The target is the bacterial glycine cleavage system H protein.

Target sequence: MKYTEEHEWLLPDGDDLITVGITSHAAEQLGDVVFVELPEVGTEVSKDDEIVVIESVKAASDILAPLDGEIVEVNEALVDNPGKINDDPQGDAWFFKIKPADLSPMDDYMDDAGYKAFIS

Starting nanobody, numbered sequentially rather than by an antibody scheme: QVQLQESGGGLVQPGGSLRLSCAASGFTSSRVILSWVRQAPGEGREWVSYIYLPTGYIYYADSVKGRFTIARDNVKNTLYLLMDSLKSDDTAVYYCARTRFYRTPSGRREAEVVWGQGTQVTVSS

Folding the sequences together gives this model.
């Protein structure tokens, strides 16, 4: 699993897909989430595109595309139950799956130890 | 600027009731969350209840569920917290808060939280 400085977790799932969510640290910083806007399946994205909107009791945030690719799946359950993001951010509350154009940018992201040091 | 003014706090015995009020303007035109937040001495702020105005969704913290009721009066622009079955653990300063969402010129979503001055609730025998 890899992590971004924007507190995203990135999980390769073996079919050249990457599952993306936010860390428990980010979910705690946000507070209770009340609204999520997900991208359309099939959307072509470039790295750093704003593709998910999250609104909470005290903050708004965007999830940025971690690399170039195509959105192939979204977690529709989050639209009806945004609070799942606070309950299980690194499990059931994944946001989208992306098929990257190129996997090489993954090598530049943090591992578990790197991320733990980054947030301390 | 929007100003929030809480009232209705005080000293009450365990099992008692209070109604907090928060007078405010500007509840009507934006995506907003109206909240009651409490803070005991030496502790962080705890969101005890809120209303998400676009949908009318209401949240209660597990610690107050079944005992507290949030309500608002759109005519008076007033937010209420009806507190029943009060316990010593409910002792805190209670703040009214409004979270407003807006877009920056660059298109990013941002949030602004406005806080009231707070009103003290003390539950003691």
């Amino acid at each position: 699993m890899k992590y971004t400085e924007e507190h995203e977790w990135l999980l390769p799932d073996g079919d050249d897909l990457i599952t993306v969510g936010i860390t428990s640290h980010a979910a705690e910083q946000l507070g209770d989430v009340v609204f999520v806007e997900l991208p359309e399946v099939g959307t072509e994205v470039s790295k750093d595109d704003e593709i998910v909107v999250i609104e909470s009791v005290k903050a708004a945030s965007d999830i940025l595309a971690p690399l170039d690719g195509e959105i192939v799946e979204v977690n529709e359950a989050l639209v009806d139950n945004p609070g799942k993001i606070n309950d299980d951010p690194q499990g059931d509350a994944w946001f989208f799956k992306i098929k990257p154009a190129d996997l090489s940018p993954m090598d530049d992201y943090m591992d578990d130890a790197g991320y733990k040091a980054f947030i301390s | 600027q929007v100003q929030l003014q809480e009232s209705g706090g005080g000293l009450v015995q365990p099992g008692g009731s209070l109604r907090l009020s928060c007078a405010a303007s500007g509840f009507t035109s934006s995506r907003v969350i109206l909240s009651w937040v409490r803070q005991a001495p030496g502790e962080g702020r705890e969101w005890v209840s809120y209303i998400y105005l676009p949908t009318g969704y209401i949240y209660y913290a597990d610690s107050v569920k079944g005992r507290f009721t949030i309500a608002r009066d759109n005519v008076k622009n007033t937010l209420y917290l009806l507190m029943d079955s009060l316990k010593s653990d409910d002792t805190a300063v209670y703040y009214c808060a409004r979270t407003r969402f807006y877009r920056t010129p660059s298109g990013r979503r941002e949030a602004e939280v406005v806080w009231g001055q707070g009103t003290q609730v003390t539950v003691s025998s």

All structures and effects on binding described here are computed predictions, not measurements.

The first step is I33V in the binder's CDR1, where the isoleucine rests against target V34 and V57. Predicted affinity increases sharply, and the edit is kept. The valine touches only target V57, while binder Y52 gains a hydrogen bond to target E55 and binder T99 meets target K58. Removing one carbon may let the neighboring loops settle more closely.

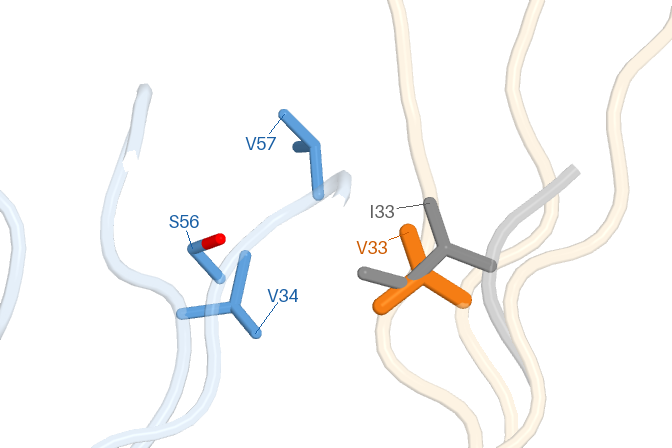
I33V beside target V34, S56 and V57, with the old side chain gray, the new one orange and target residues blue. Dashes in these pictures mark polar contacts in a single prediction; a bond that most other predictions lack is treated as absent in the text.

The next step combines V33L with R109L in CDR3. The valine touches target V57; the arginine lies against target V53 and A60, with a salt bridge to E55 and a backbone hydrogen bond to D62. The predicted effect is positive, and both edits are carried forward. L33 reaches target V34 as well as V57, and L109 lies across target V53, A60, S61 and D62. Binder R103 gains a salt bridge to target D62 and binder Y57 meets target P82, although binder T99 leaves target K58. Leucine plausibly suits both valine-bearing patches, but neither edit can be credited separately.

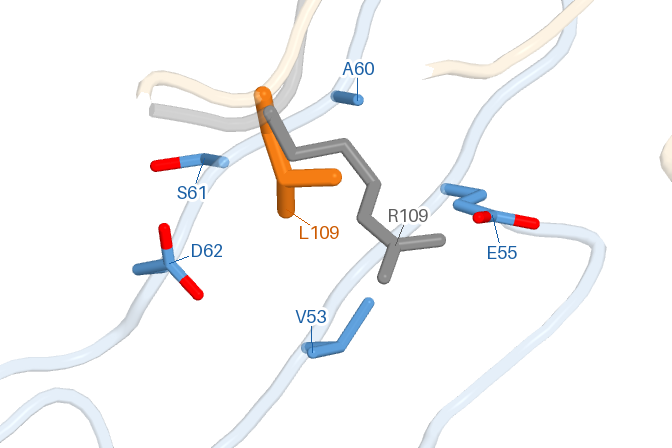
R109L with target V53, E55, A60, S61 and D62.

F101H changes a CDR3 phenylalanine that lies over target E55, S56 and A60. Predicted affinity decreases relative to the best design so far. The histidine still touches E55 and A60 and forms a hydrogen bond to the S56 backbone. That bond apparently does not repay the cost of burying a smaller, more polar ring.

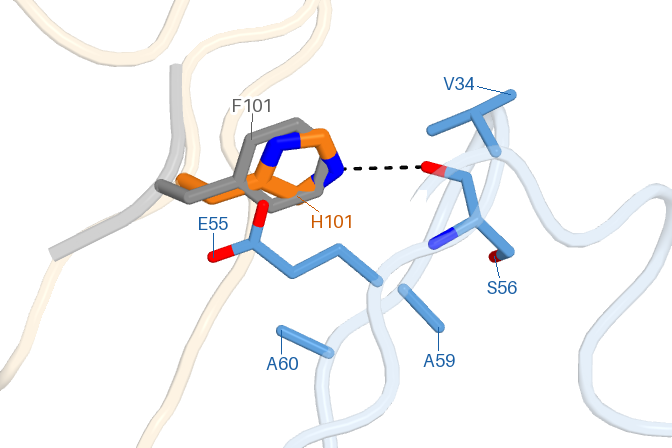
F101H with target V34, E55, S56, A59 and A60.

T104S alters a CDR3 threonine that has no steady contact with the target. Predicted affinity is essentially unchanged, and threonine stays. The serine also makes no lasting contact, so the lost methyl group probably has little to do with recognition.

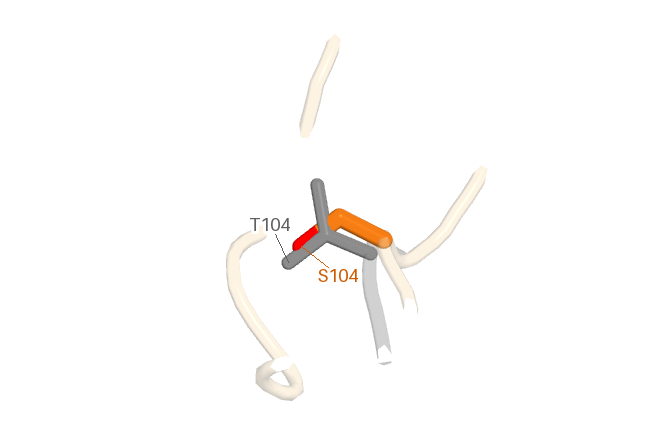
T104S, with no target residue near enough to be drawn.

F101V returns to the ring covering target E55, S56 and A60. The predicted effect is negative. Valine keeps the contacts with E55 and A60 but loses S56, which suggests that a nonpolar side chain here also needs enough reach to span the patch.

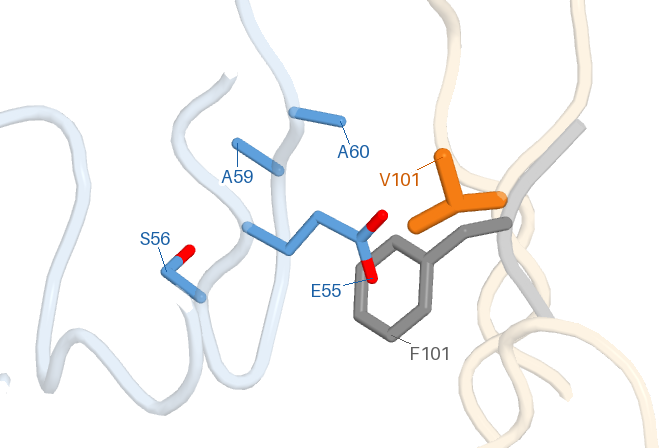
F101V with target E55, S56, A59 and A60.

Y50P and Y52N together replace two CDR2 tyrosines. Y50 sits against target D32, V34 and V57 and hydrogen-bonds to D32, while Y52 touches target V34 and F35 and hydrogen-bonds to E55. Predicted affinity decreases steeply. The variant cannot be placed reliably on the target, so its contacts are unknown. Losing two rings that supply both packing and hydrogen bonds is a likely cause, and proline may also disturb the binder's backbone.

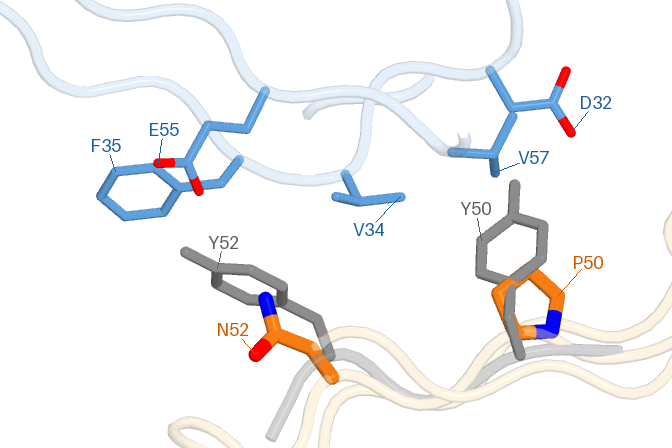
Y50P and Y52N laid onto the earlier design's pose, with target D32, V34, F35, E55 and V57.

With F101K, lysine takes the place of the phenylalanine on target E55, S56 and A60. The predicted effect is strongly negative, and no dependable binding arrangement emerges. Although E55 offers an opposite charge, a flexible chain with a strongly hydrated tip is probably a poor substitute for a flat, nonpolar face.

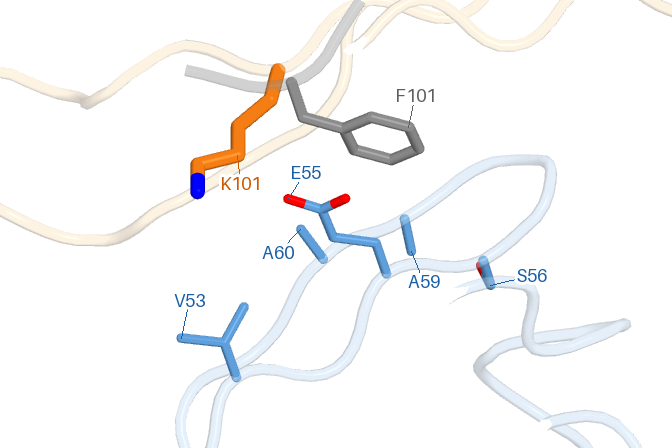
F101K laid onto the earlier design's pose, with target V53, E55, S56, A59 and A60.

Another step pairs Y50E with F101V, changing the tyrosine on target D32, V34 and V57 and the phenylalanine on target E55, S56 and A60. A large decrease in predicted affinity follows, and the binder's placement becomes uncertain. Since F101V alone costs less, Y50E appears to add to the loss, perhaps by uncovering the two target valines and bringing a negative charge near D32.

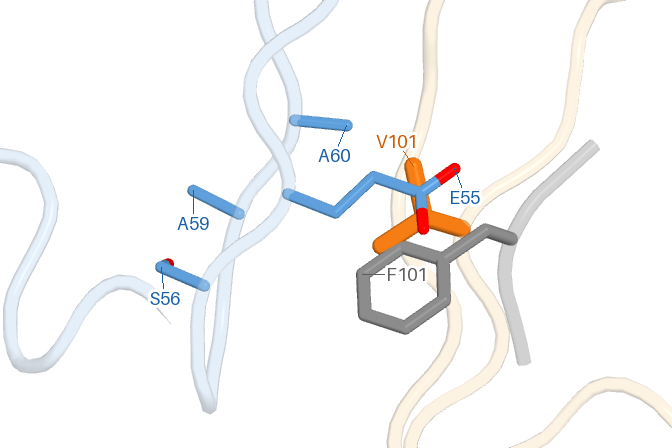
F101V in the double variant, laid onto the earlier design's pose, with target E55, S56, A59 and A60.

Y57A shortens a binder CDR2 residue that leans on target V34 and P82. The predicted effect is neutral, and the tyrosine is retained. Alanine has no stable contact with the target, while binder framework residue W47 picks up target K58. Either the tyrosine's contacts are worth little or the new one offsets their loss.

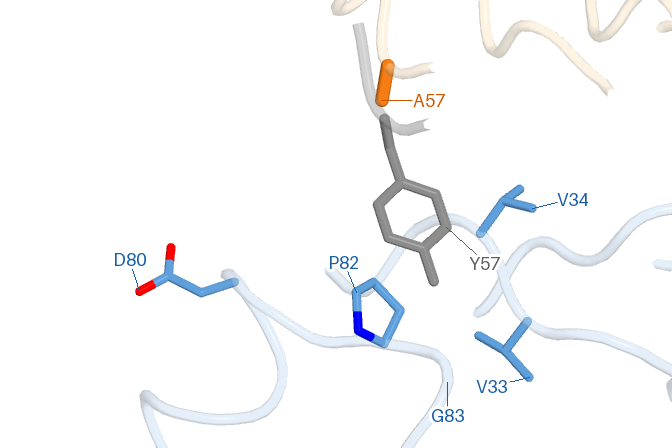
Binder Y57A with target V33, V34, D80, P82 and G83.

F101R puts arginine where the ring meets target E55, S56 and A60. Predicted affinity decreases greatly, and the modelled complex is too uncertain to show contacts. Even with its planar end group, arginine fares like lysine, suggesting that this site tolerates a long, positively charged side chain poorly.

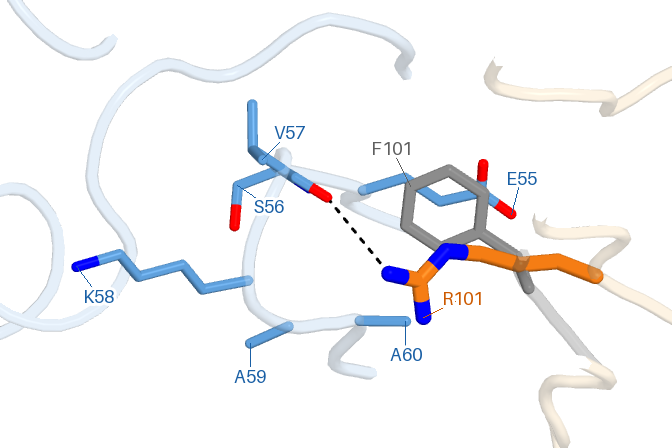
F101R with target E55, S56, V57, K58, A59 and A60.

Y52M and E110D come in one step. The tyrosine contacts target V34, F35 and E55, whereas the CDR3 glutamate only grazes target A60. Together they have a negative predicted effect. Methionine merely brushes the tyrosine's three partners, D110 remains marginal, and binder F101 loses target A60. The missing ring and hydroxyl at position 52 are the likelier cause, though the edits are not tested apart.

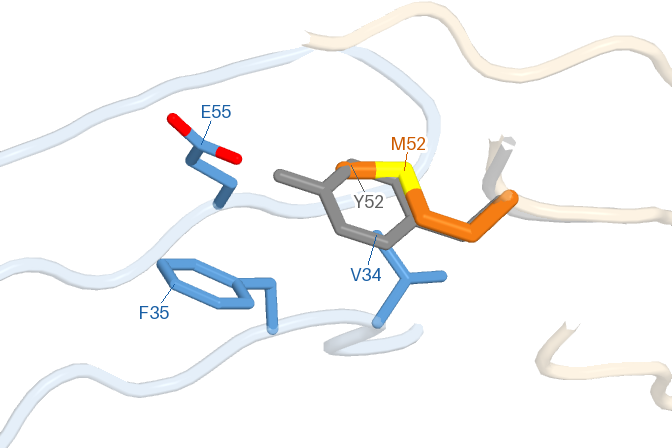
Y52M with target V34, F35 and E55.

Y52P exchanges the same tyrosine, with its packing against target V34 and F35 and its hydrogen bond to E55, for proline. The result is a large decrease in predicted affinity. Proline holds no consistent contact, and binder Y57 also comes away from target V34 and P82. Beyond removing the aromatic ring, the edit may therefore reshape CDR2.

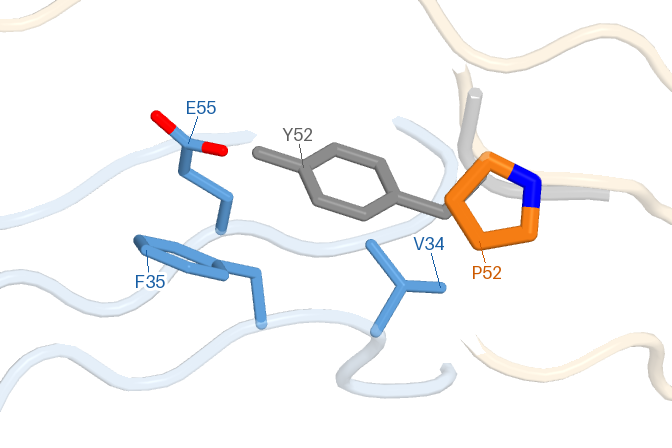
Y52P with target V34, F35 and E55.

L33I swaps the leucine on target V34 and V57 for its isomer. Predicted affinity decreases. Isoleucine touches the same two valines, but binder Y57 loses target V34 and P82, and binder F101 loses target S56. Valine also outperforms isoleucine in the first step, so branching near the backbone is not a sufficient explanation. That branch combined with an extra carbon may shift the surrounding loops.

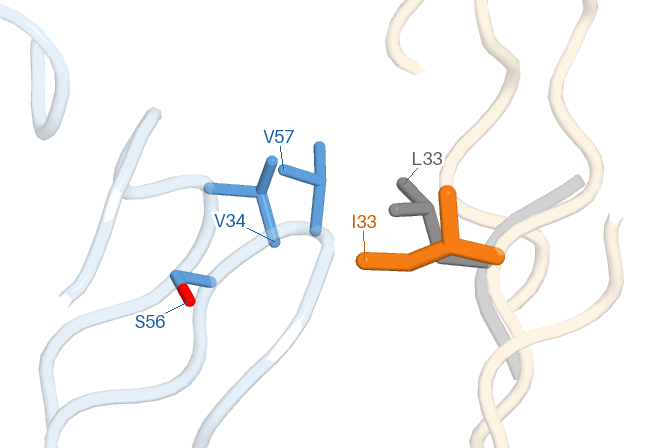
L33I with target V34, S56 and V57.

In Y57R, the binder tyrosine beside target V34 and P82 becomes arginine. Predicted affinity holds about level, and the edit is not adopted. Arginine only skims target V79, D80 and P82, and binder W47 again gains target K58. With both alanine and arginine tolerated, this position seems to be a permissive edge of the interface.

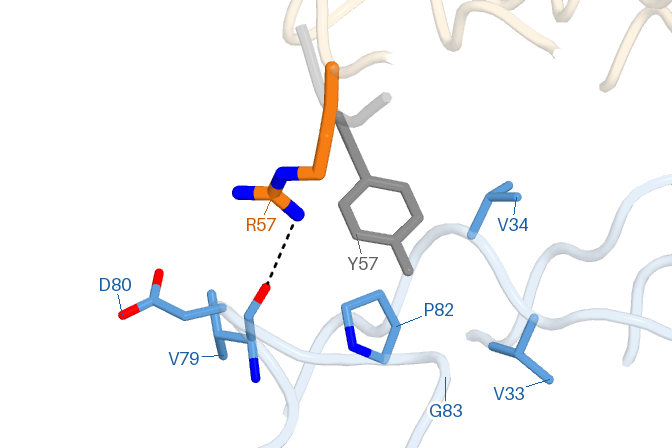
Binder Y57R with target V33, V34, V79, D80, P82 and G83.

R103G removes a CDR3 side chain that forms salt bridges with target E50 and D62. Here the predicted effect is negative. Both bridges vanish, binder F101 loses target S56, and binder L109 trades target S61 and D62 for E55. The arginine probably tethers the loop to the acidic pair, and glycine's flexibility may loosen it further.

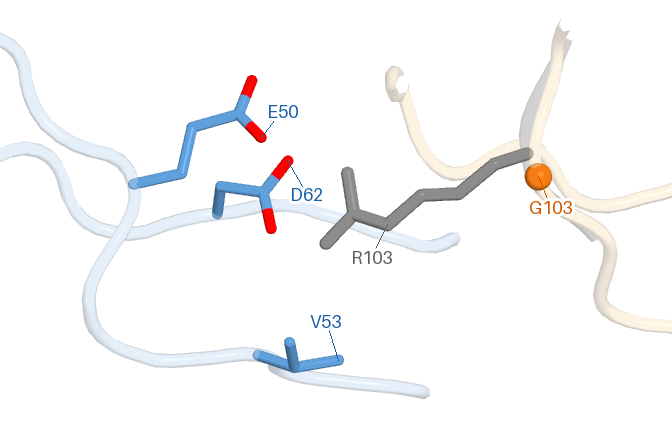
R103G with target E50, V53 and D62.

P54Y changes a CDR2 proline that makes no lasting contact with the target. Predicted affinity increases over the best design so far, and the edit is kept. The new tyrosine rests against target F35, which binder Y52 also touches. Covering more of that aromatic side chain is the likely benefit, although removing proline may also relax the loop.

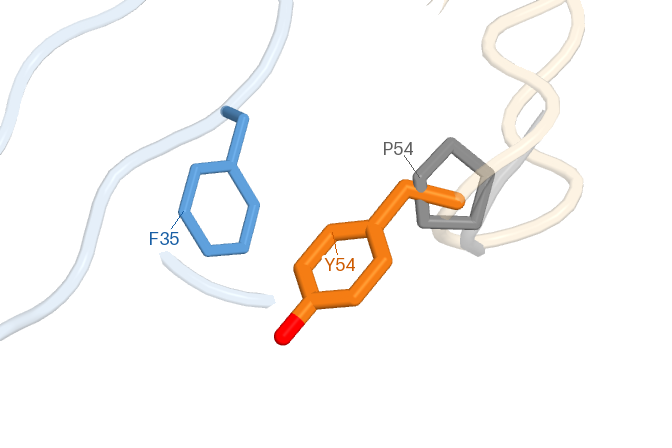
P54Y with target F35.

The best design overall carries I33L, P54Y and R109L. Its interface is modelled with confidence, and its predicted affinity is far above that of the start.

Final sequence: QVQLQESGGGLVQPGGSLRLSCAASGFTSSRVLLSWVRQAPGEGREWVSYIYLYTGYIYYADSVKGRFTIARDNVKNTLYLLMDSLKSDDTAVYYCARTRFYRTPSGRLEAEVVWGQGTQVTVSS

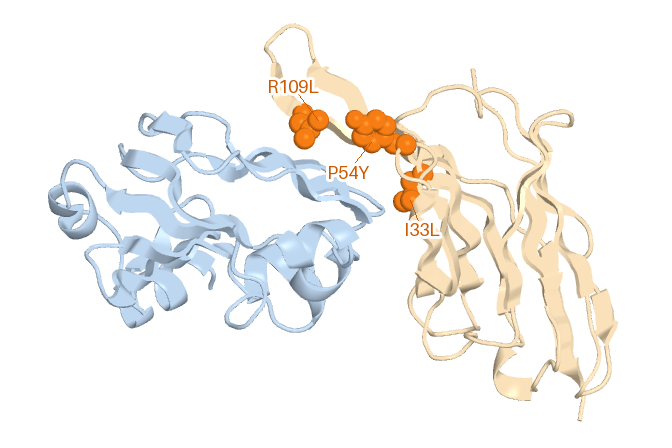
The whole final complex, with the target pale blue, the binder pale orange and side chains that differ from the start as orange spheres.

The predictions favor a binder that covers target V34, F35 and V57 with aromatic and aliphatic side chains. Tyrosines at binder positions 50 and 52 do this while hydrogen-bonding to target D32 and E55, and a tyrosine at 54 extends the cover over F35. At binder position 33, leucine or valine is preferred to isoleucine. In CDR3, the favored residues are phenylalanine at 101 over target E55, S56 and A60, and arginine at 103 facing target E50 and D62. Leucine at 109 fits against target A60 and S61, though its support comes only from a paired edit.

Binder positions 57 and 104 tolerate the replacements tried. The predictions argue against smaller or more polar residues at 101, especially positively charged ones, against replacing the tyrosines at 50 and 52, notably with proline, and against removing the arginine at 103. Although this target surface is acidic, positive charge is favored only in particular places, such as position 103, where it pairs directly with two carboxylates.